A binder for this site on the Hpt domain protein from Rhodobacterales had to match a chemically mixed, largely helical surface, where acidic side chains lay among tyrosines, small hydrophobic patches, a histidine and an arginine. Covering polar groups strips away their water, a cost that new contacts have to repay. All structures and binding changes described here were predicted by a computational model, and none was observed experimentally.

Target sequence: MNRTFPIESALIAALDAGDFVRRHGNSLSELLHMIAGDCGLDLYCEAERLLDGLSPDPVGVGRAVREMRDLLADADAPADRYAAALRWHGARLTDLASRLPA

Starting binder sequence: PTFEEQVAALKEDAATLRAKIQAVKKATDEAELKALVKTLKADFDKFQAKALKLIKEIAKDGKQPALGEELGELYYSVSQKYTAVLREVRRR

Predicted starting complex, target first:
């Protein structure tokens, strides 16, 4: 993709991030909590709060998504069963981040 | 101690942790809640350290993959509940 889409595309991506958190928040929060402790869980809870609404702010959402992505990207899997979950959640957050304003 | 004995000990630790998680869920007094959370975090840190180390040791040994899977499921079950209750506390 060679350019940023209009503001409608950013809003759609923010709503998609909300859907992702609603559907996968238990596993995402567990990963973040395991990897980064209280800091990871605080970040997840802040992101959940930002995404809880009809018109989420794409800039704020983008920041939260990128912070969660970065934590997962820096993590080593503590066991093989977590490696797939780290890669899957990391890939989803990376995709969402690419669609949200910096 | 054998891998089986260490897993059995961790099952007992997990049962204690589940009971403490329930106590946190039921606590309504703020001072009691803070004390319970502090104790829960300390106990979970010890459980996590032992469980993750043992998971790696069983995997490296390679002779008991079913035991490693059982331990992984035990750990994941407790970890999920632990995160959920602390998430709930943050929402209060």
């Amino acid at each position: 993709m060679n350019r940023t889409f209009p503001i409608e595309s950013a809003l759609i991506a923010a709503l998609d991030a909300g859907d992702f958190v609603r559907r996968h928040g238990n596993s995402l929060s567990e990963l973040l909590h395991m990897i980064a402790g209280d800091c990871g869980l605080d970040l997840y809870c802040e992101a959940e709060r930002l995404l809880d609404g009809l018109s989420p702010d794409p800039v704020g959402v983008g920041r939260a998504v990128r912070e969660m992505r970065d934590l997962l990207a820096d993590a080593d899997a503590p066991a093989d069963r977590y490696a797939a979950a780290l890669r899957w959640h990391g890939a989803r957050l990376t995709d969402l981040a690419s669609r949200l304003p910096a | 101690p054998t891998f089986e004995e260490q897993v059995a000990a961790l099952k007992e630790d997990a049962a204690t942790l589940r009971a403490k998680i329930q106590a946190v869920k039921k606590a309504t007094d703020e001072a009691e809640l803070k004390a319970l959370v502090k104790t829960l975090k300390a106990d979970f840190d010890k459980f996590q350290a032992k469980a993750l180390k043992l998971i790696k040791e069983i995997a490296k040994d390679g002779k008991q993959p079913a035991l490693g899977e059982e331990l992984g499921e035990l750990y994941y079950s407790v970890s999920q509940k632990y995160t959920a209750v602390l998430r709930e506390v943050r929402r209060r």

The binder, a 92-residue minibinder, met the target mainly through its third helix, with some help from the second. Each mutant carried one substitution and was compared with the template, the best design up to that point.

K56L, in the binder's second helix, was far inferior by the score. The lysine had only grazed P78 in a target loop, and the mutant could not be placed reliably on the target. So faint a contact did not explain the loss.

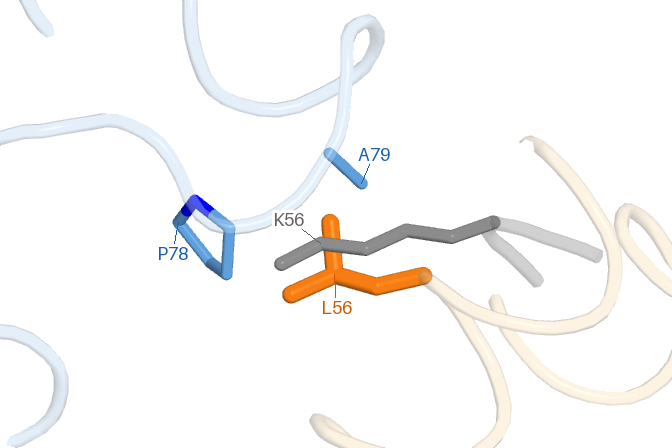
K56L beside target P78 and A79, with the old side chain gray, the new one orange and target residues blue. Each close-up shows one of several predicted models, with close polar atoms joined by dashes; the text follows the consensus of the predictions, so the two can differ.

R90Y, in the third helix, also scored as far inferior. The arginine had formed salt bridges with the target's D38 and D42 while resting against L41 and C45. The mutant had no dependable binding arrangement, plausibly because a neutral ring could not replace a positive charge between two carboxylates.

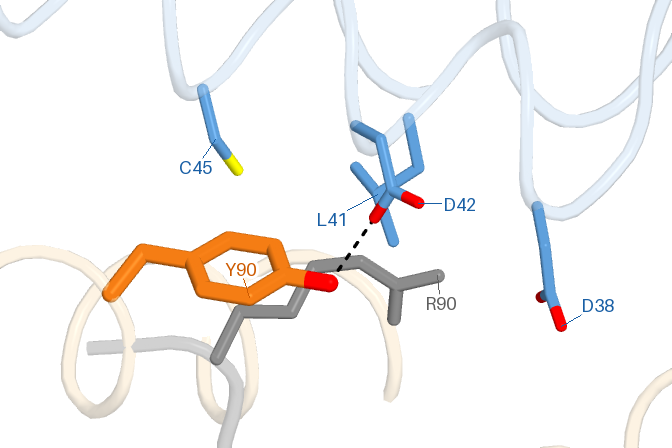
R90Y with target D38, L41, D42 and C45.

K56F gave a mutant far inferior to the template. As with leucine, its placement was uncertain. Both hydrophobic replacements suggested that this lightly contacting position preferred a charged side chain compatible with water.

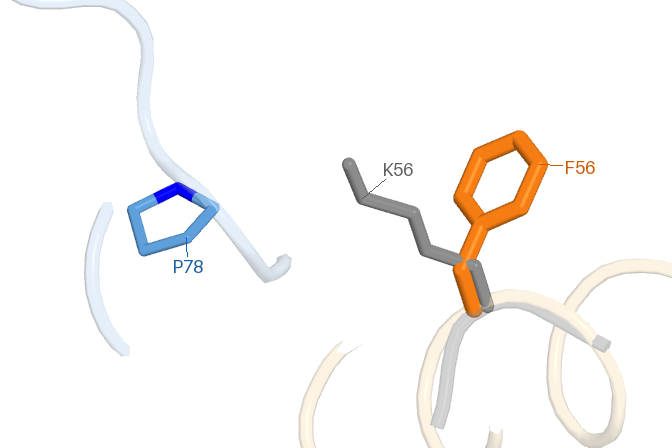
K56F laid onto the template's pose, near target P78.

Y76Q, in the third helix, was superior by the score and became the template. The tyrosine had lain against the target's R81 and Y82, whereas glutamine only brushed its E30 and Y82. Binder K41, F44 and K56 gained packing against target D38, H33 and A79, respectively, although binder T83 lost a hydrogen bond to H33 and binder R90 its salt bridge to D38. Removing the bulky ring may have let the second helix settle closer.

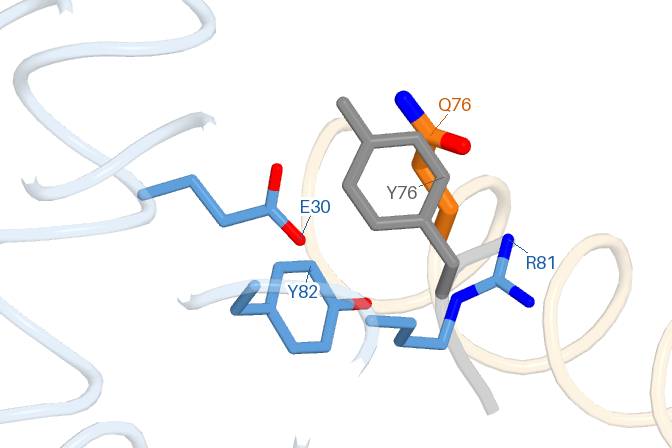
Y76Q with target E30, R81 and Y82.

On this template, R87K in the third helix proved far inferior. The arginine had hydrogen-bonded to the target's N26 and packed against N26, Y44 and C45. No trustworthy complex emerged with lysine, suggesting that this version of the interface depended on arginine's broad guanidinium group.

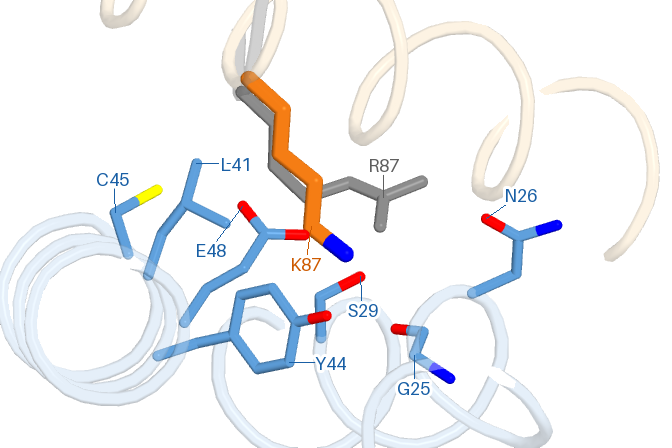
R87K laid onto the template's pose, among target N26, S29, Y44, C45 and E48.

E73D shortened a third-helix acid by one methylene and was superior by the score. Glutamate had scarcely met the target's R81, but aspartate formed a salt bridge with it, replacing one from binder E69. Binder Q76 also gained a hydrogen bond to R81, so the shorter acid probably held that arginine where two partners could reach it. The template now carried Y76Q and E73D.

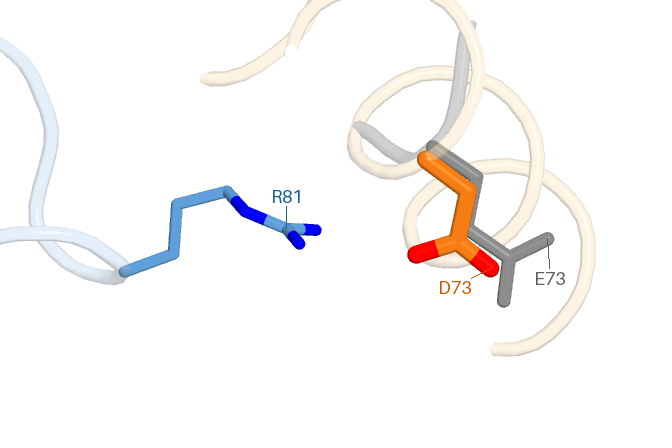
E73D beside target R81.

The score rated Q76R inferior. The glutamine's hydrogen bond to target R81 disappeared, the new arginine made only glancing contact with target E30, and R81 paired again with binder E69. A positive charge so near R81 may have disturbed its arrangement.

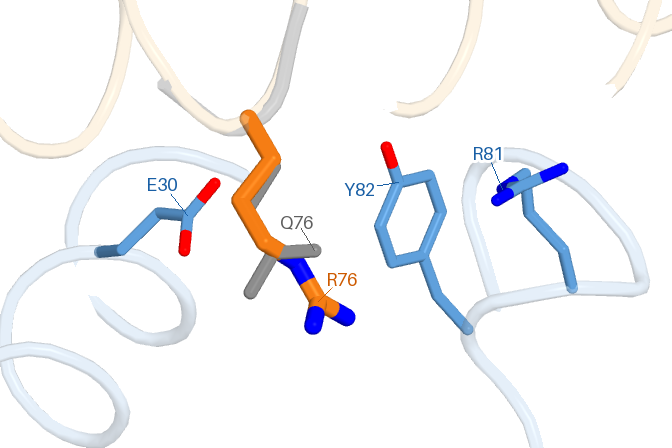
Q76R with target E30, R81 and Y82.

L52Y, in the second helix, was inferior as well. Leucine had lightly touched the target's P78 and A79, and tyrosine packed more fully against P78. On the binder's third helix, however, Y75 lost its packing with target M34, and S79 and Q80 lost contacts with target E30. The larger ring apparently gained one contact at its neighbors' expense.

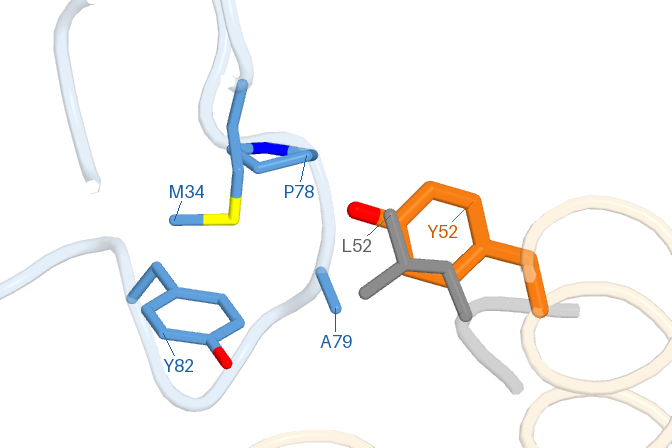
L52Y with target M34, P78, A79 and Y82.

With D73Y, the mutant was inferior by the score. Tyrosine hardly engaged the target's R81, which lost both the salt bridge and the hydrogen bond from binder Q76. New packing by binder L52 and I55 did not appear to compensate for the missing charge pair.

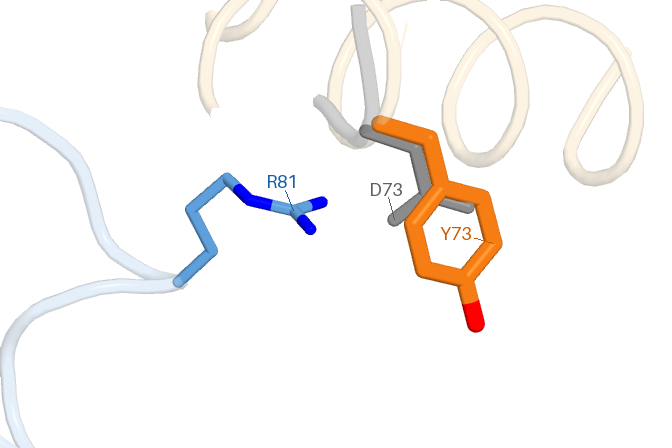
D73Y beside target R81.

R91G, near the binder's C terminus, came out inferior. It removed a salt bridge to the target's E48 and left no lasting contact there. Binder Q76 also lost its hydrogen bond to target R81, and binder R90 its packing against target L41. Besides lacking a charge, glycine may have loosened the end of the helix.

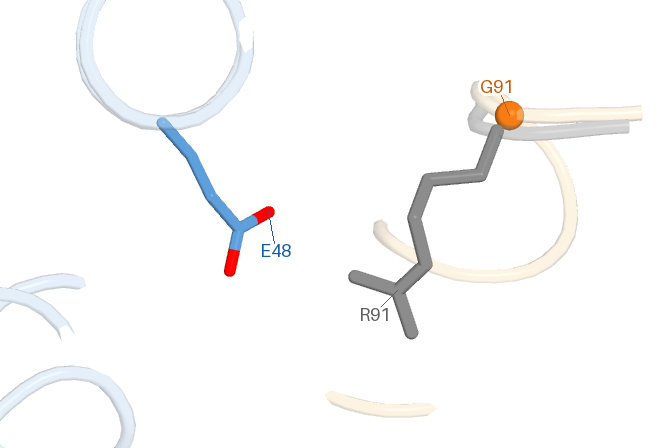
R91G beside target E48.

T83V, in the third helix, was superior by the score. In the template, threonine had packed against only the target's H33, while valine lay against S29, E30 and H33. Binder R87 also gained a hydrogen bond to target Y44. Valine keeps threonine's branched shape but has a methyl in place of the hydroxyl, which likely suited a spot where that hydroxyl no longer bonded to the target. T83V joined Y76Q and E73D in the template.

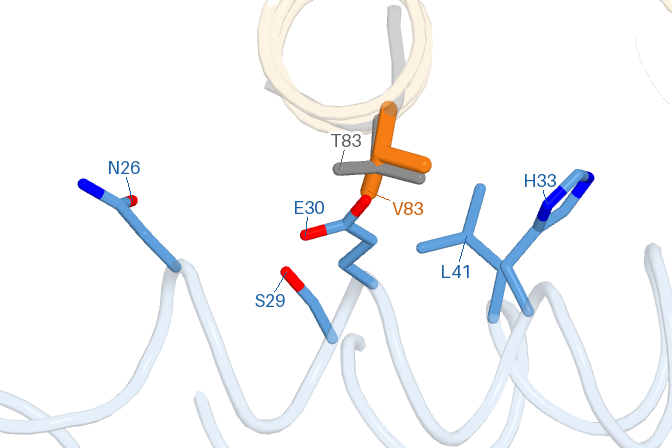
T83V with target N26, S29, E30, H33 and L41.

Y82H, at the adjacent binder position, was about level with the template and was not kept. Histidine kept only a trace of the tyrosine's packing against target H33. New packing of binder K41 against target D38, and binder L52 against target P78, may have offset this.

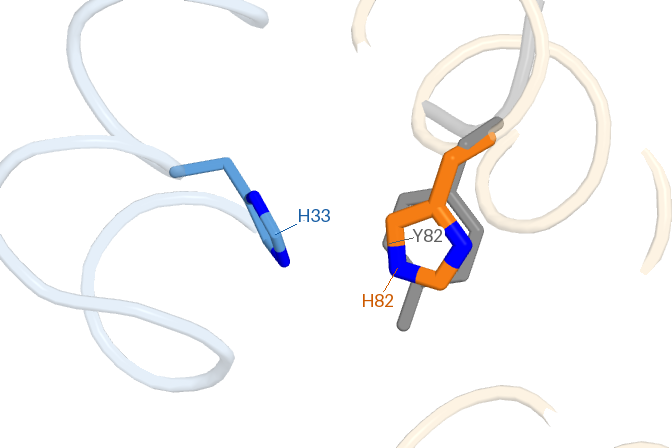
Binder Y82H beside target H33.

R87Q yielded an inferior mutant. In this template, arginine hydrogen-bonded to the target's N26, S29 and Y44, lay against L41, Y44 and C45, and formed a salt bridge with E48. Glutamine retained only the S29 bond and the packing with L41 and Y44, presumably because it was shorter and uncharged.

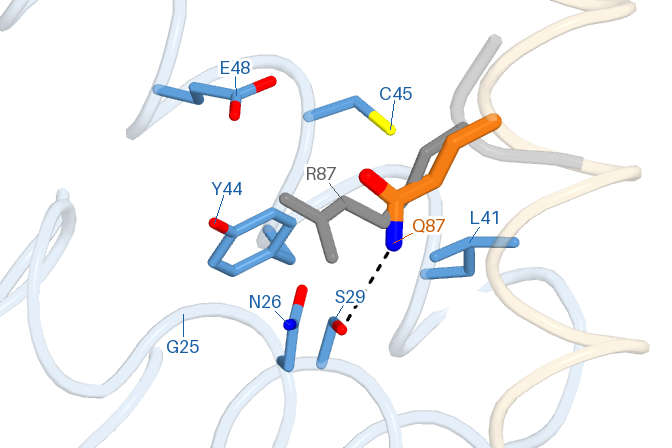
R87Q among target N26, S29, L41, Y44 and E48.

G68R, early in the third helix, left the score essentially unchanged, and the template stood. Neither glycine nor arginine did more than skim the target's R81, so the added side chain seemed to lie at the margin of the interface.

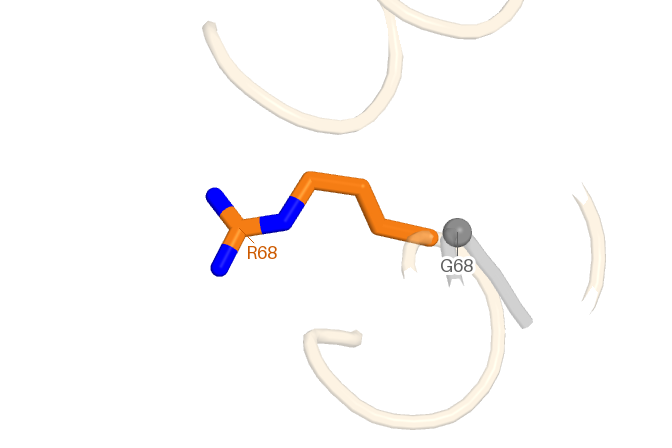
G68R, with no target residue close enough to be drawn.

R87K, now made on the template that included E73D and T83V, was comparable by the score and was not adopted. Lysine preserved hydrogen bonds to the target's N26 and S29 and packing with L41 and Y44, though not the E48 salt bridge. Given its earlier large loss, the intervening substitutions may together have made the interface more tolerant. A substitution's effect can depend on its background.

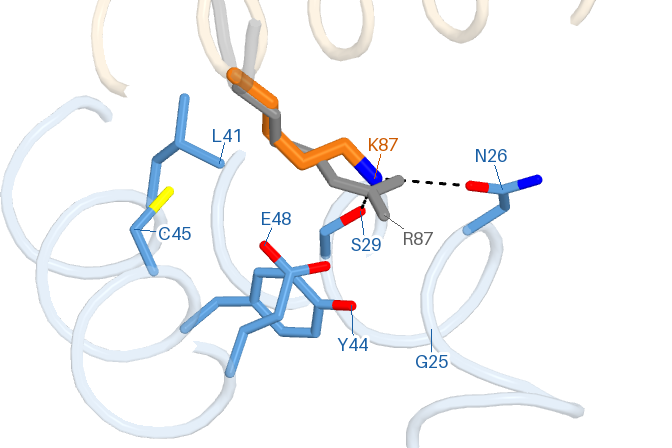
R87K among target N26, S29, L41, Y44 and E48.

L52P was far inferior by the score. The leucine's slight contacts with target P78 and Y82 vanished, and binder K56 lost its packing against target A79. Proline lacks the backbone amide hydrogen that helices use for hydrogen bonding, so distortion of the second helix was a likelier cause than these small losses.

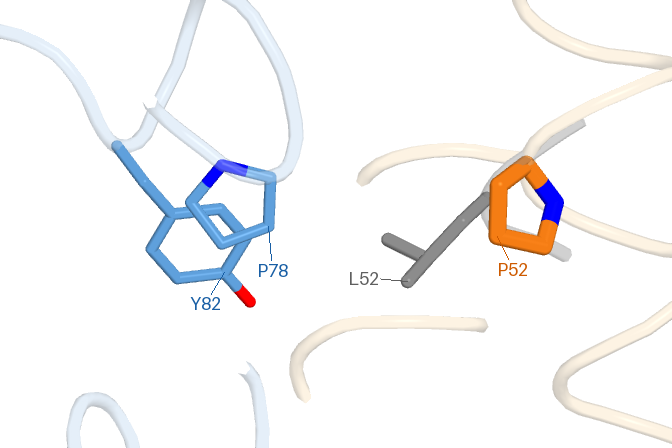
L52P with target P78 and Y82.

Q76H scored roughly on a par with the template, which was retained. Glutamine in this template only brushed the target's E30, R81 and Y82, whereas histidine hydrogen-bonded to E30. The position seemed to accept either moderately sized polar residue, and the extra bond brought no clear advantage.

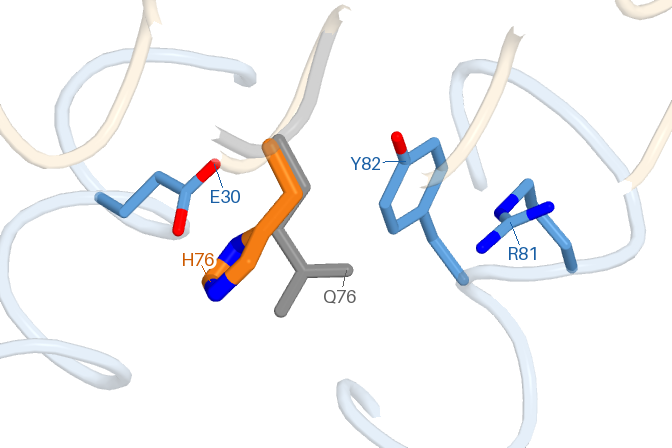
Q76H with target E30, R81 and Y82.

The best design overall combined Y76Q, E73D and T83V. It was far superior to the start by the score, and its interface was predicted with confidence.

Final binder sequence: PTFEEQVAALKEDAATLRAKIQAVKKATDEAELKALVKTLKADFDKFQAKALKLIKEIAKDGKQPALGEELGDLYQSVSQKYVAVLREVRRR

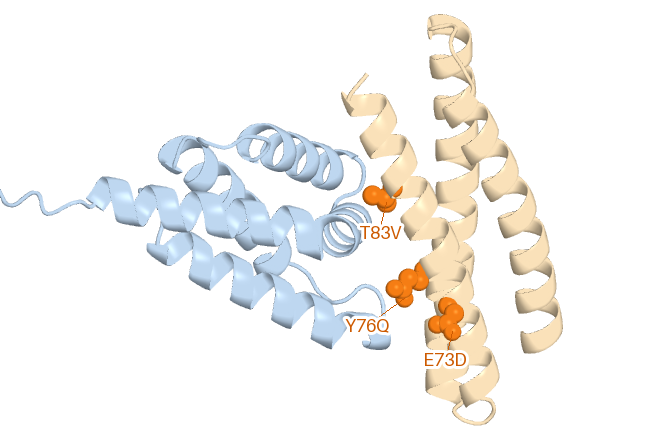
The whole final complex, with the target pale blue, the binder pale orange and the side chains changed by E73D, Y76Q and T83V as orange spheres.

The predictions favored a third helix whose charges complemented the target's. At one end, binder R87, R90 and R91 met the target's acidic D38, D42 and E48, with the long side chains at 87 and 90 also covering target L41 and C45. Toward the other end, a short acid at 73 paired with target R81. Between them, the preferred residues were a small hydrophobic valine at 83, against target S29, E30 and H33, and a modest polar glutamine or histidine at 76. In the final model, binder S79 and Q80 also hydrogen-bonded to target E30, while binder F44, Y75, Y82 and L86 supplied packing.

The predictions disfavored removing the charge at binder positions 73, 87, 90 or 91, or placing tyrosine or arginine at 76, and they tolerated lysine at 87 only in the later template. On the second helix, they favored keeping lysine over leucine or phenylalanine at 56, and leucine over a bulky ring or proline at 52, even though both positions touched the target only modestly.